A binder for this site on the pyridoxamine 5'-phosphate oxidase N-terminal domain-containing protein, from Bacteria candidate phyla, faces a mixed chemical problem. Aromatic and aliphatic side chains offer surface to bury, but they lie among charged groups and backbone amides that need new partners when water is displaced.

The target sequence is: MALNKSEITKLLSKEQLVYIATVKQNGNPHIAPIWFVYHQGKIYFETDKTTVKFGNIKRHNRIALCFSGKPGYIIEGSVEWWVEKEAPVPFRKLLWEKYGKDMDDSYITEKTYIFEVIPEKEMSWHYAPGWD

The starting design, a helical minibinder of 78 residues, is: MSKLEQLLKQTKQLLSLVAKGDYSEAEKAEYKEEIDALMKAAVKEEAAKKKSGTLSKKDEELAKTTKLLAGRVMQLLY

In silico complex, binder last:
């Protein structure tokens, strides 16, 4: 059975890592872990313009996110992105509120872009008792 | 200092270097190898302690934090 809105909100508030899939120039998949924040019903993340995932997204704006915990949640869609000063959310503050004990504010630089996930397809499920 | 404490310390040090962002392509390749080794070592140590029944709650938190920060290093490098 799929997750309801409250269950999705709880999952996104609790999970600390998500895996992002992007498409390389040769059509092969690329996957990497990312930190993310959930704010006002939307998922945001960052990456530097020098990363493979940024180049992949710039060439072909398609992503998938896989939340590997329990319950399961997958998003397929696209993104919109900005430099920090143009982003629609106070990303540094949100990131610090979620991860602050484990980070330094200097991690966001002039090379960093802030991404908003634009969902097009979502899949979710509960694991049956004893399935683990 | 336990092995998991050493791995967390090393991961934090690498994160600090990577987060500064002023490294060569050769250094970037070296950091990728280092974080891969740190992640593998943390997973191995946690698994060994779990198998032997010696994985404490502190060990669980050290391993969890190490994996979280290693994920951040990977995010910055990949």

All structures and binding outcomes here are predictions, with no experimental measurement behind them.

At the start, the binder's third helix supplies most of the interface. Its Leu68, Leu69 and Arg72 gather around target Trp35, its Met74 and Gln75 meet the target strand residues Pro33 and Ile34, and both Arg72 and Gln75 engage target Glu46. From the first helix, Leu15 and Ala19 rest against target Tyr107. Each trial makes one swap in the parent, meaning the best design so far.

## Trial 1: Tyr78 to histidine

The binder is changed by histidine in place of Tyr78, and what follows is a predicted enhancement of binding. This terminal residue keeps its backbone hydrogen bond to target Val52 and adds one to target Lys53. Elsewhere, binder Lys64 gains a salt bridge to target Glu15, while binder Leu68 gains packing against that glutamate and loses it against target Trp35. Which change matters is unclear. The His78 design becomes the parent.

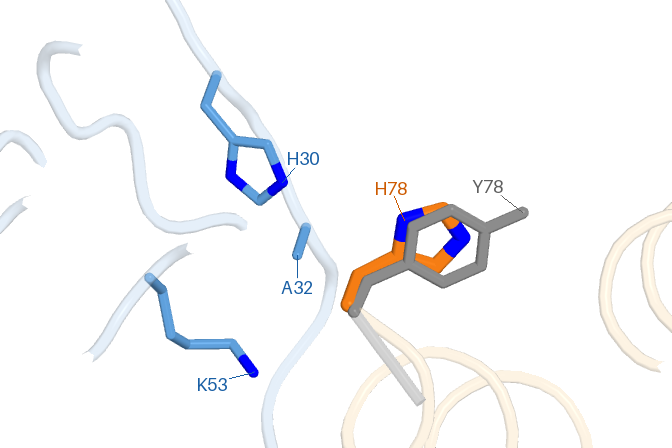
Histidine (orange) in place of binder Tyr78 (gray), with target His30, Ala32 and Lys53 (blue). In every panel, a dashed line is a polar contact in that particular model; the text counts only contacts that most of the models share.

## Trial 2: His78 to arginine

The computed consequence of arginine in place of His78 is greatly weakened binding. The histidine bonds to the main chain of target Val52 and Lys53, whereas the variant cannot be placed reliably. Arginine has the same backbone groups, so its length, or its positive charge near that lysine, may be responsible.

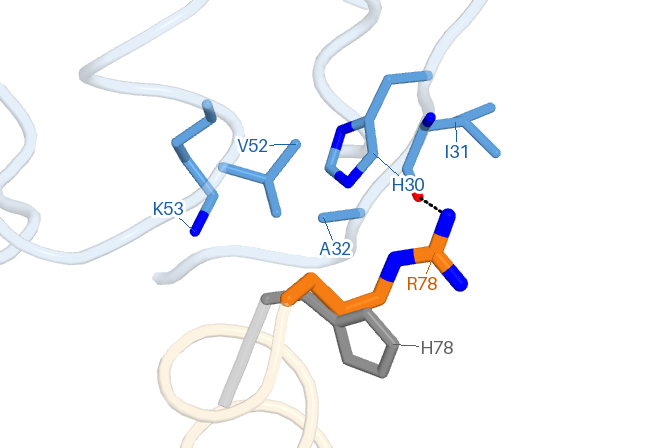
Arginine in place of binder His78, with target His30, Val52 and Lys53.

## Trial 3: Asp36 to glutamine

Calculations indicate that glutamine in place of Asp36 strongly disfavors complex formation. This second-helix aspartate has no persistent contact with the target, yet the variant has no dependable binding mode. The contacts do not explain the result.

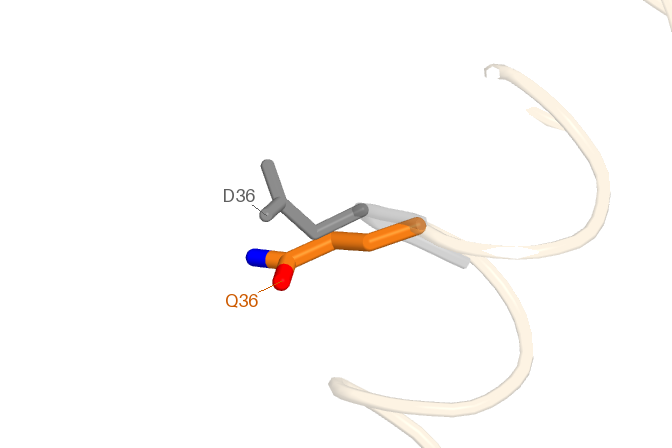
Glutamine in place of binder Asp36, with no target residue near enough to show.

## Trial 4: Gln75 to alanine

Should alanine stand in place of Gln75, recognition of the target is expected to deteriorate sharply. The glutamine lies against target Ile34 and hydrogen bonds to the backbone of target Trp35 and Glu46, as well as to the Glu46 side chain; its own backbone bonds to target Lys53. A methyl group cannot supply the amide's bonds, which probably explains why no convincing complex emerges.

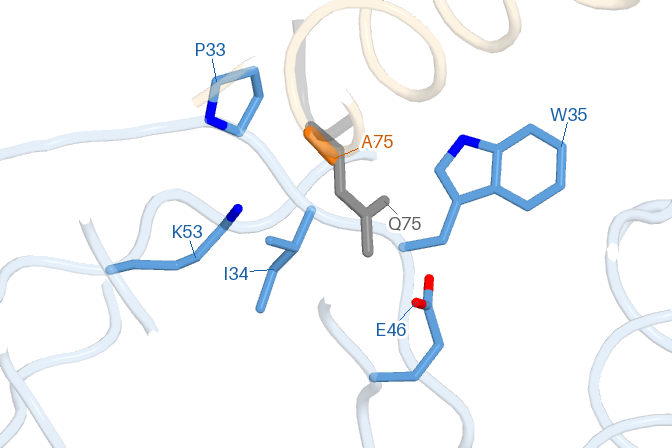
Alanine in place of binder Gln75, with target Ile34, Trp35, Glu46 and Lys53.

## Trial 5: Ala19 to lysine

There is reason to expect that lysine in place of Ala19 makes binding much weaker. The alanine sits against target Tyr107, while the lysine variant finds no well-defined position. A charged group may be costly to strip of water at this largely nonpolar contact.

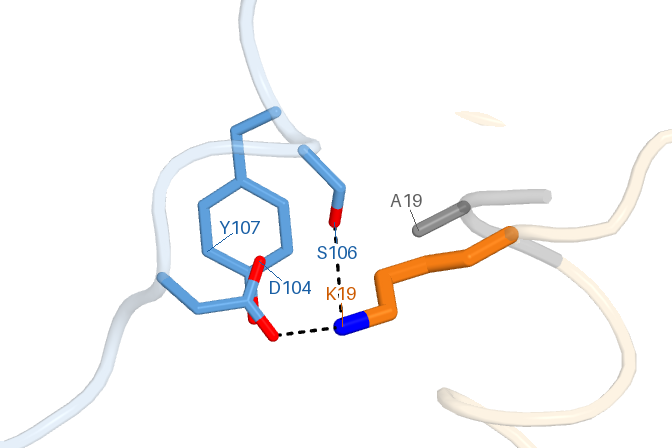
Lysine in place of binder Ala19, with target Asp104, Ser106 and Tyr107.

## Trial 6: Gly71 to glutamine

With glutamine in place of Gly71, what follows for modelled binding is severe impairment. The glycine, in the third helix, only grazes target Leu17 and Pro33, and the variant's placement is uncertain. The absence of a side chain may be what lets the helix approach closely.

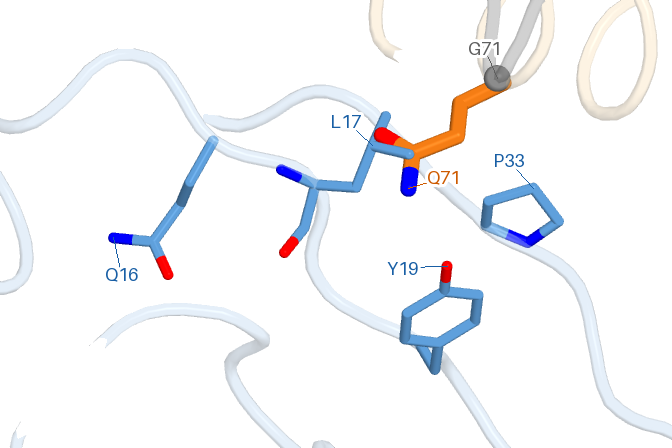
Glutamine in place of binder Gly71, overlaid on the parent's pose, with target Gln16, Leu17, Tyr19 and Pro33.

## Trial 7: Ala19 to leucine

The predicted consequence of leucine in place of Ala19 is roughly preserved binding. Leucine meets target Tyr107, as alanine does. The position apparently has room, which suggests that lysine's difficulty lies more in charge than in bulk. With no clear gain, the parent keeps alanine.

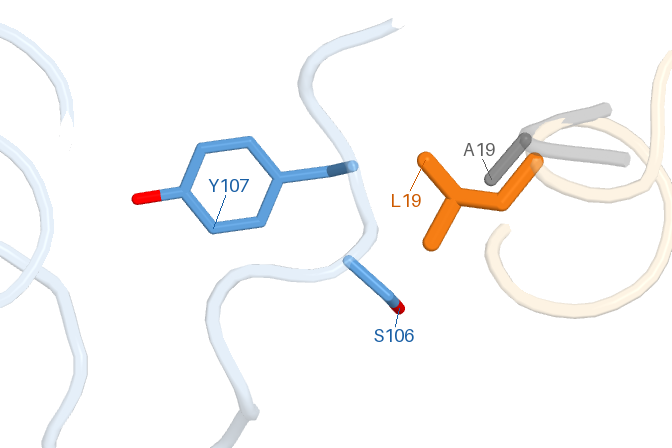
Leucine in place of binder Ala19, with target Ser106 and Tyr107.

## Trial 8: Gly71 to valine

By calculation, valine in place of Gly71 heavily disfavors the complex. Glycine's light contact with target Leu17 and Pro33 gives way to an unresolved binding mode. Since nonpolar valine fares like polar glutamine, crowding is a likelier cause than polarity.

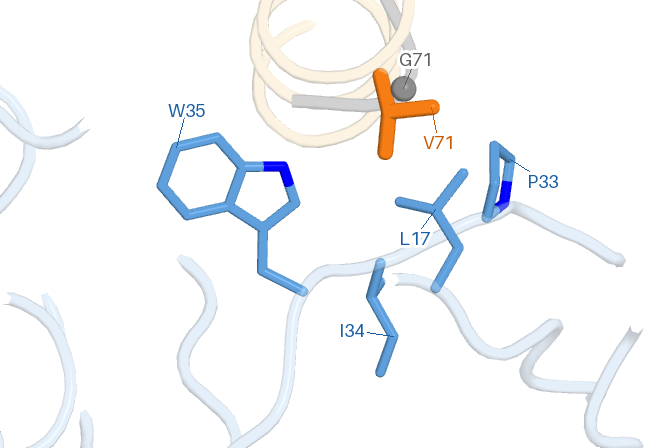
Valine in place of binder Gly71, with target Leu17, Pro33, Ile34 and Trp35.

## Trial 9: Gln75 to histidine

If histidine is put in place of Gln75, predicted recognition deteriorates greatly. No trustworthy arrangement replaces the glutamine's bonds to target Trp35 and Glu46. Histidine can also donate and accept hydrogen bonds, but its rigid ring presumably cannot match the reach and orientation of the amide.

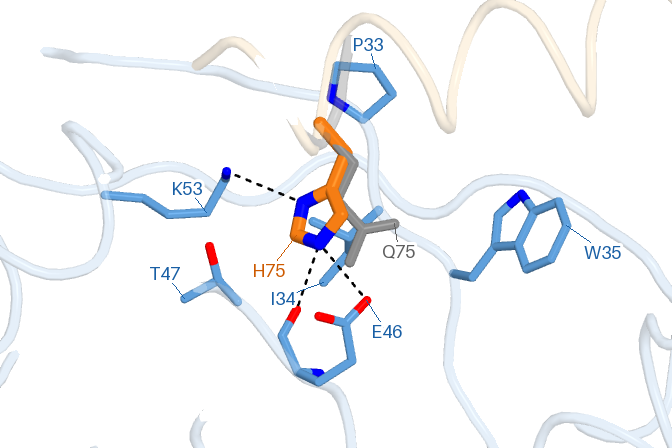
Histidine in place of binder Gln75, with target Ile34, Trp35, Glu46 and Lys53.

## Trial 10: Leu68 to lysine

Lysine in place of Leu68 can be expected to make binding far weaker. In the parent, the leucine nestles against target Glu15, Gln16 and Leu17, and its backbone bonds to target Trp35. The variant has no secure placement despite the nearby glutamate, suggesting that a possible charge pair cannot replace branched nonpolar packing.

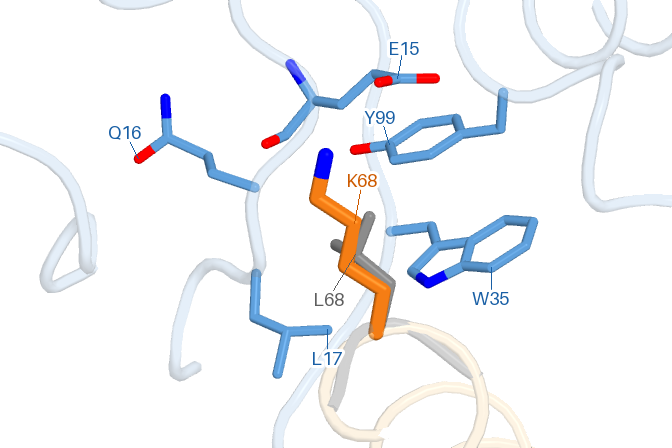
Lysine in place of binder Leu68, overlaid on the parent's pose, with target Glu15, Gln16, Leu17 and Trp35.

## Trial 11: Lys28 to arginine

The binder receives arginine in place of Lys28, and computed binding is enhanced. The lysine, on the second helix, only brushes target Thr50, whereas arginine forms a hydrogen bond to this loop residue. The guanidinium group keeps the positive charge while offering longer reach and more donors, a plausible basis for the gain. The design with Arg28 and His78 becomes the parent.

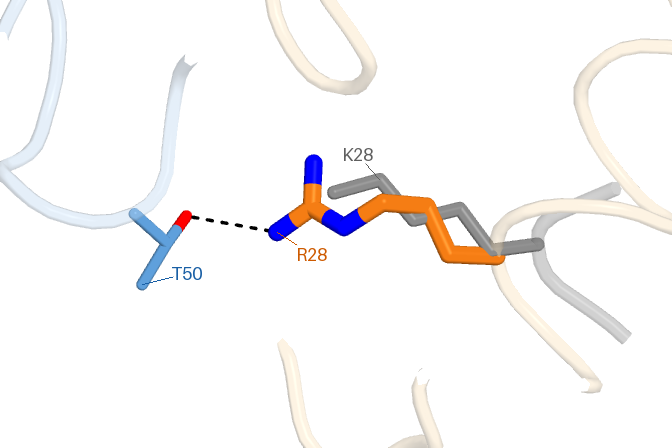
Arginine in place of binder Lys28, with target Thr50.

## Trial 12: His78 to tyrosine

The consequence of restoring tyrosine in place of His78 is weakened binding in the prediction. Both residues make backbone hydrogen bonds to target Val52 and Lys53 here, so the Lys53 bond alone cannot explain histidine's advantage. Binder Leu69 gains contact with target Asp102, while binder Arg72 loses a hydrogen bond that the parent makes to the backbone of target Tyr107. The terminal residue may therefore influence how the whole helix sits. His78 stays.

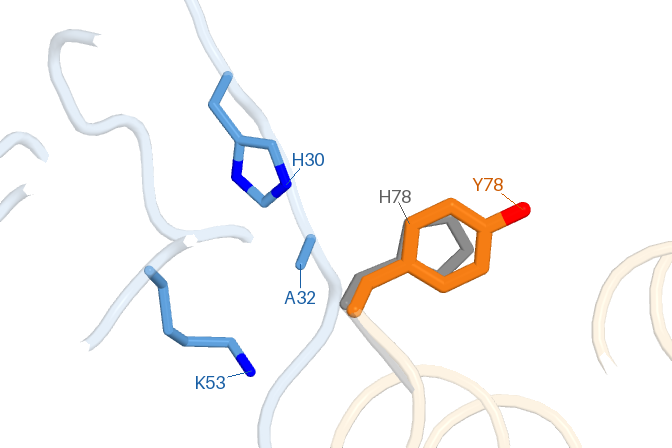
Tyrosine in place of binder His78, with target His30, Ala32 and Lys53.

## Trial 13: Leu68 to tryptophan

Calculations indicate that tryptophan in place of Leu68 strongly disfavors association. In the current parent, the leucine fits among target Gln16, Leu17 and Tyr99, but the variant yields no credible complex. Hydrophobic character seems insufficient, and the indole may simply be too large.

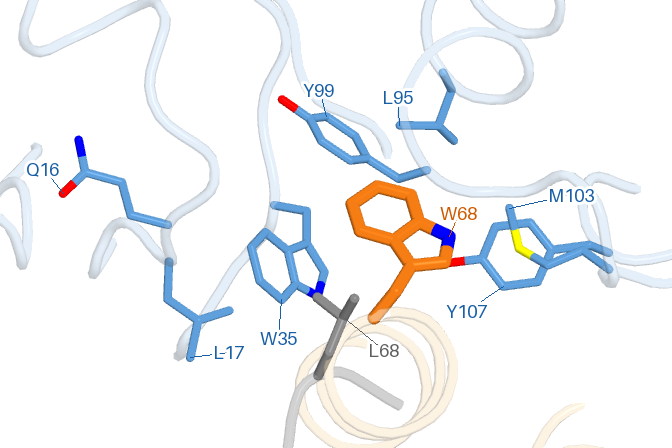
Tryptophan in place of binder Leu68, with target Gln16, Leu17, Trp35 and Tyr99.

## Trial 14: Leu68 to histidine

Should histidine be used in place of Leu68, recognition is predicted to decline steeply. Leucine's packing against target Gln16, Leu17 and Tyr99 again gives way to an uncertain placement. This ring is smaller than an indole, but being flat and polar it probably imitates leucine poorly.

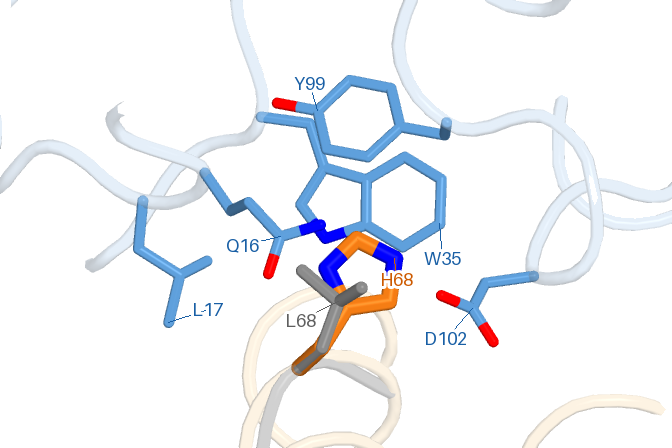
Histidine in place of binder Leu68, overlaid on the parent's pose, with target Gln16, Leu17, Trp35 and Tyr99.

## Trial 15: Gln75 to histidine, with Arg28

There is reason to expect that histidine in place of Gln75 makes binding much weaker in this parent too. The glutamine's network with target Trp35, Glu46 and Lys53 is as before, and the variant again lacks a reliable binding mode. The bond from binder Arg28 apparently cannot compensate.

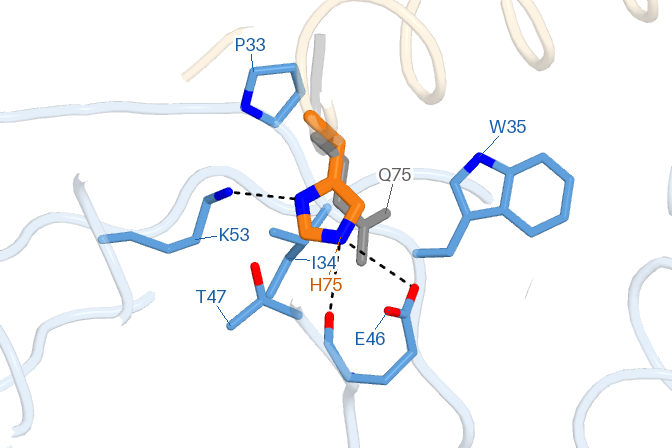
Histidine in place of binder Gln75, with target Pro33, Ile34, Trp35, Glu46 and Lys53.

## Trial 16: Gly71 to leucine

The binder is altered by leucine in place of Gly71, and a large impairment of predicted binding follows. This variant does have a defined complex, in which the new side chain presses against target Leu17 and Pro33 while binder Leu68 loses its contact with Leu17. Added bulk seems to displace existing packing, consistent with the crowding inferred for glutamine and valine.

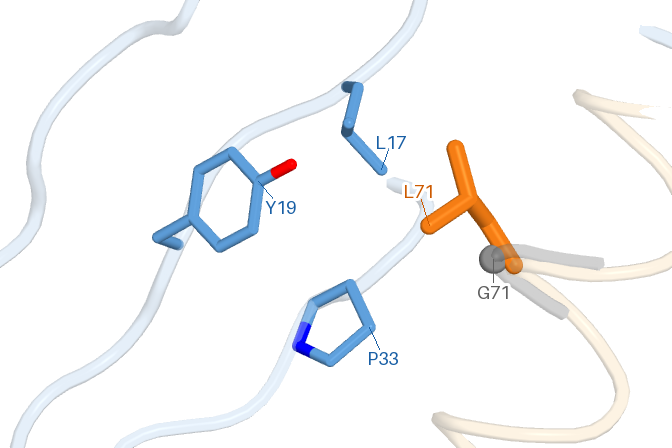
Leucine in place of binder Gly71, with target Leu17, Tyr19 and Pro33.

## Trial 17: Leu68 to valine

The modelled consequence of valine in place of Leu68 is greatly weakened binding. Valine retains contact with target Gln16 and Tyr99 and the backbone bond to target Trp35, but packs against that tryptophan instead of target Leu17. Binder Ala19 also loses target Tyr107, and binder Arg28 its bond to target Thr50. The shorter side chain may shift the entire binder.

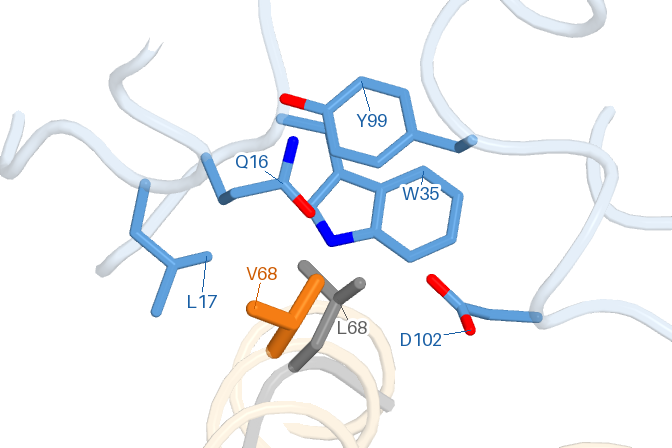
Valine in place of binder Leu68, with target Gln16, Leu17, Trp35 and Tyr99.

## Trial 18: Arg72 to glutamate

According to the calculations, glutamate in place of Arg72 strongly disfavors complex formation. The arginine lies against target Trp35, forms a salt bridge with target Glu46 and bonds to the backbone of target Tyr107. The variant cannot be positioned with confidence, plausibly because the swap turns attraction to Glu46 into repulsion and removes a hydrogen bond donor.

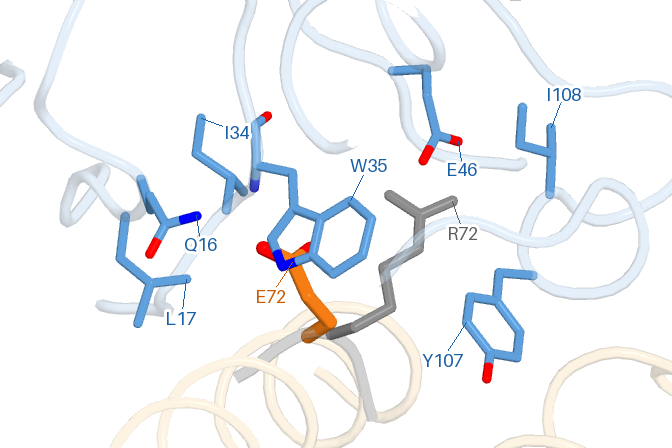
Glutamate in place of binder Arg72, overlaid on the parent's pose, with target Trp35, Glu46 and Tyr107.

## Trial 19: Met74 to glutamate

If glutamate stands in place of Met74, computed recognition deteriorates severely. Both side chains rest on target Pro33, so the contacts alone do not explain the loss. Holding a carboxylate against the nonpolar proline ring may carry a desolvation cost that methionine avoids.

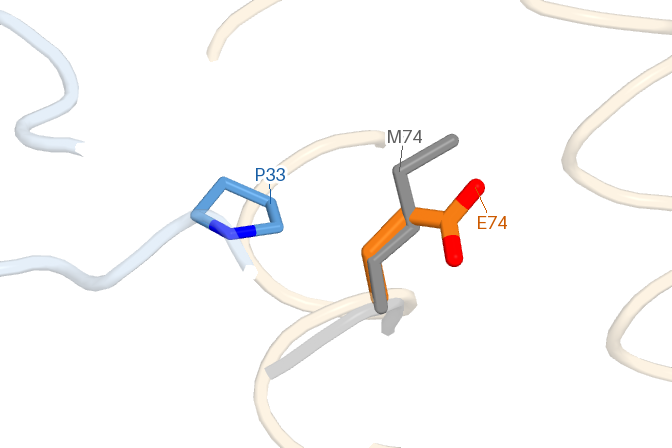
Glutamate in place of binder Met74, with target Pro33.

## What the predictions favor

The best design is that of trial 11, with histidine in place of Tyr78 and arginine in place of Lys28. It is predicted to bind far better than the starting design, through a confidently modelled interface.

Its sequence is: MSKLEQLLKQTKQLLSLVAKGDYSEAERAEYKEEIDALMKAAVKEEAAKKKSGTLSKKDEELAKTTKLLAGRVMQLLH

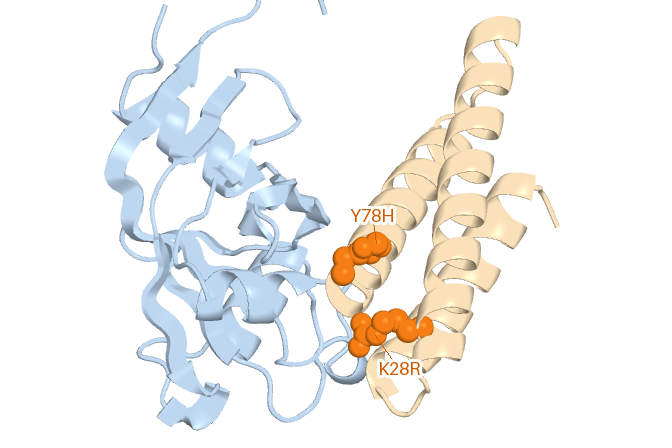
The final complex, with the target pale blue, the binder pale orange, and binder Arg28 and His78 as orange spheres.

The predictions favor an interface carried by the binder's third helix. Its polar center needs the amide of Gln75 and the positive guanidinium of Arg72, both directed at target Trp35 and Glu46. Around them, the preferences are for leucine at 68, where charged, aromatic and shorter replacements all fare badly, for glycine at 71, and for nonpolar methionine over glutamate at 74.

Elsewhere on the binder, the predictions favor arginine at 28 to reach target Thr50, histidine over tyrosine or arginine at 78, and alanine or leucine at 19 against target Tyr107. Binder Asp36 is best retained, although its role is unexplained. They argue against placing charge on nonpolar contacts, adding bulk at position 71, or disturbing the partners of target Glu46.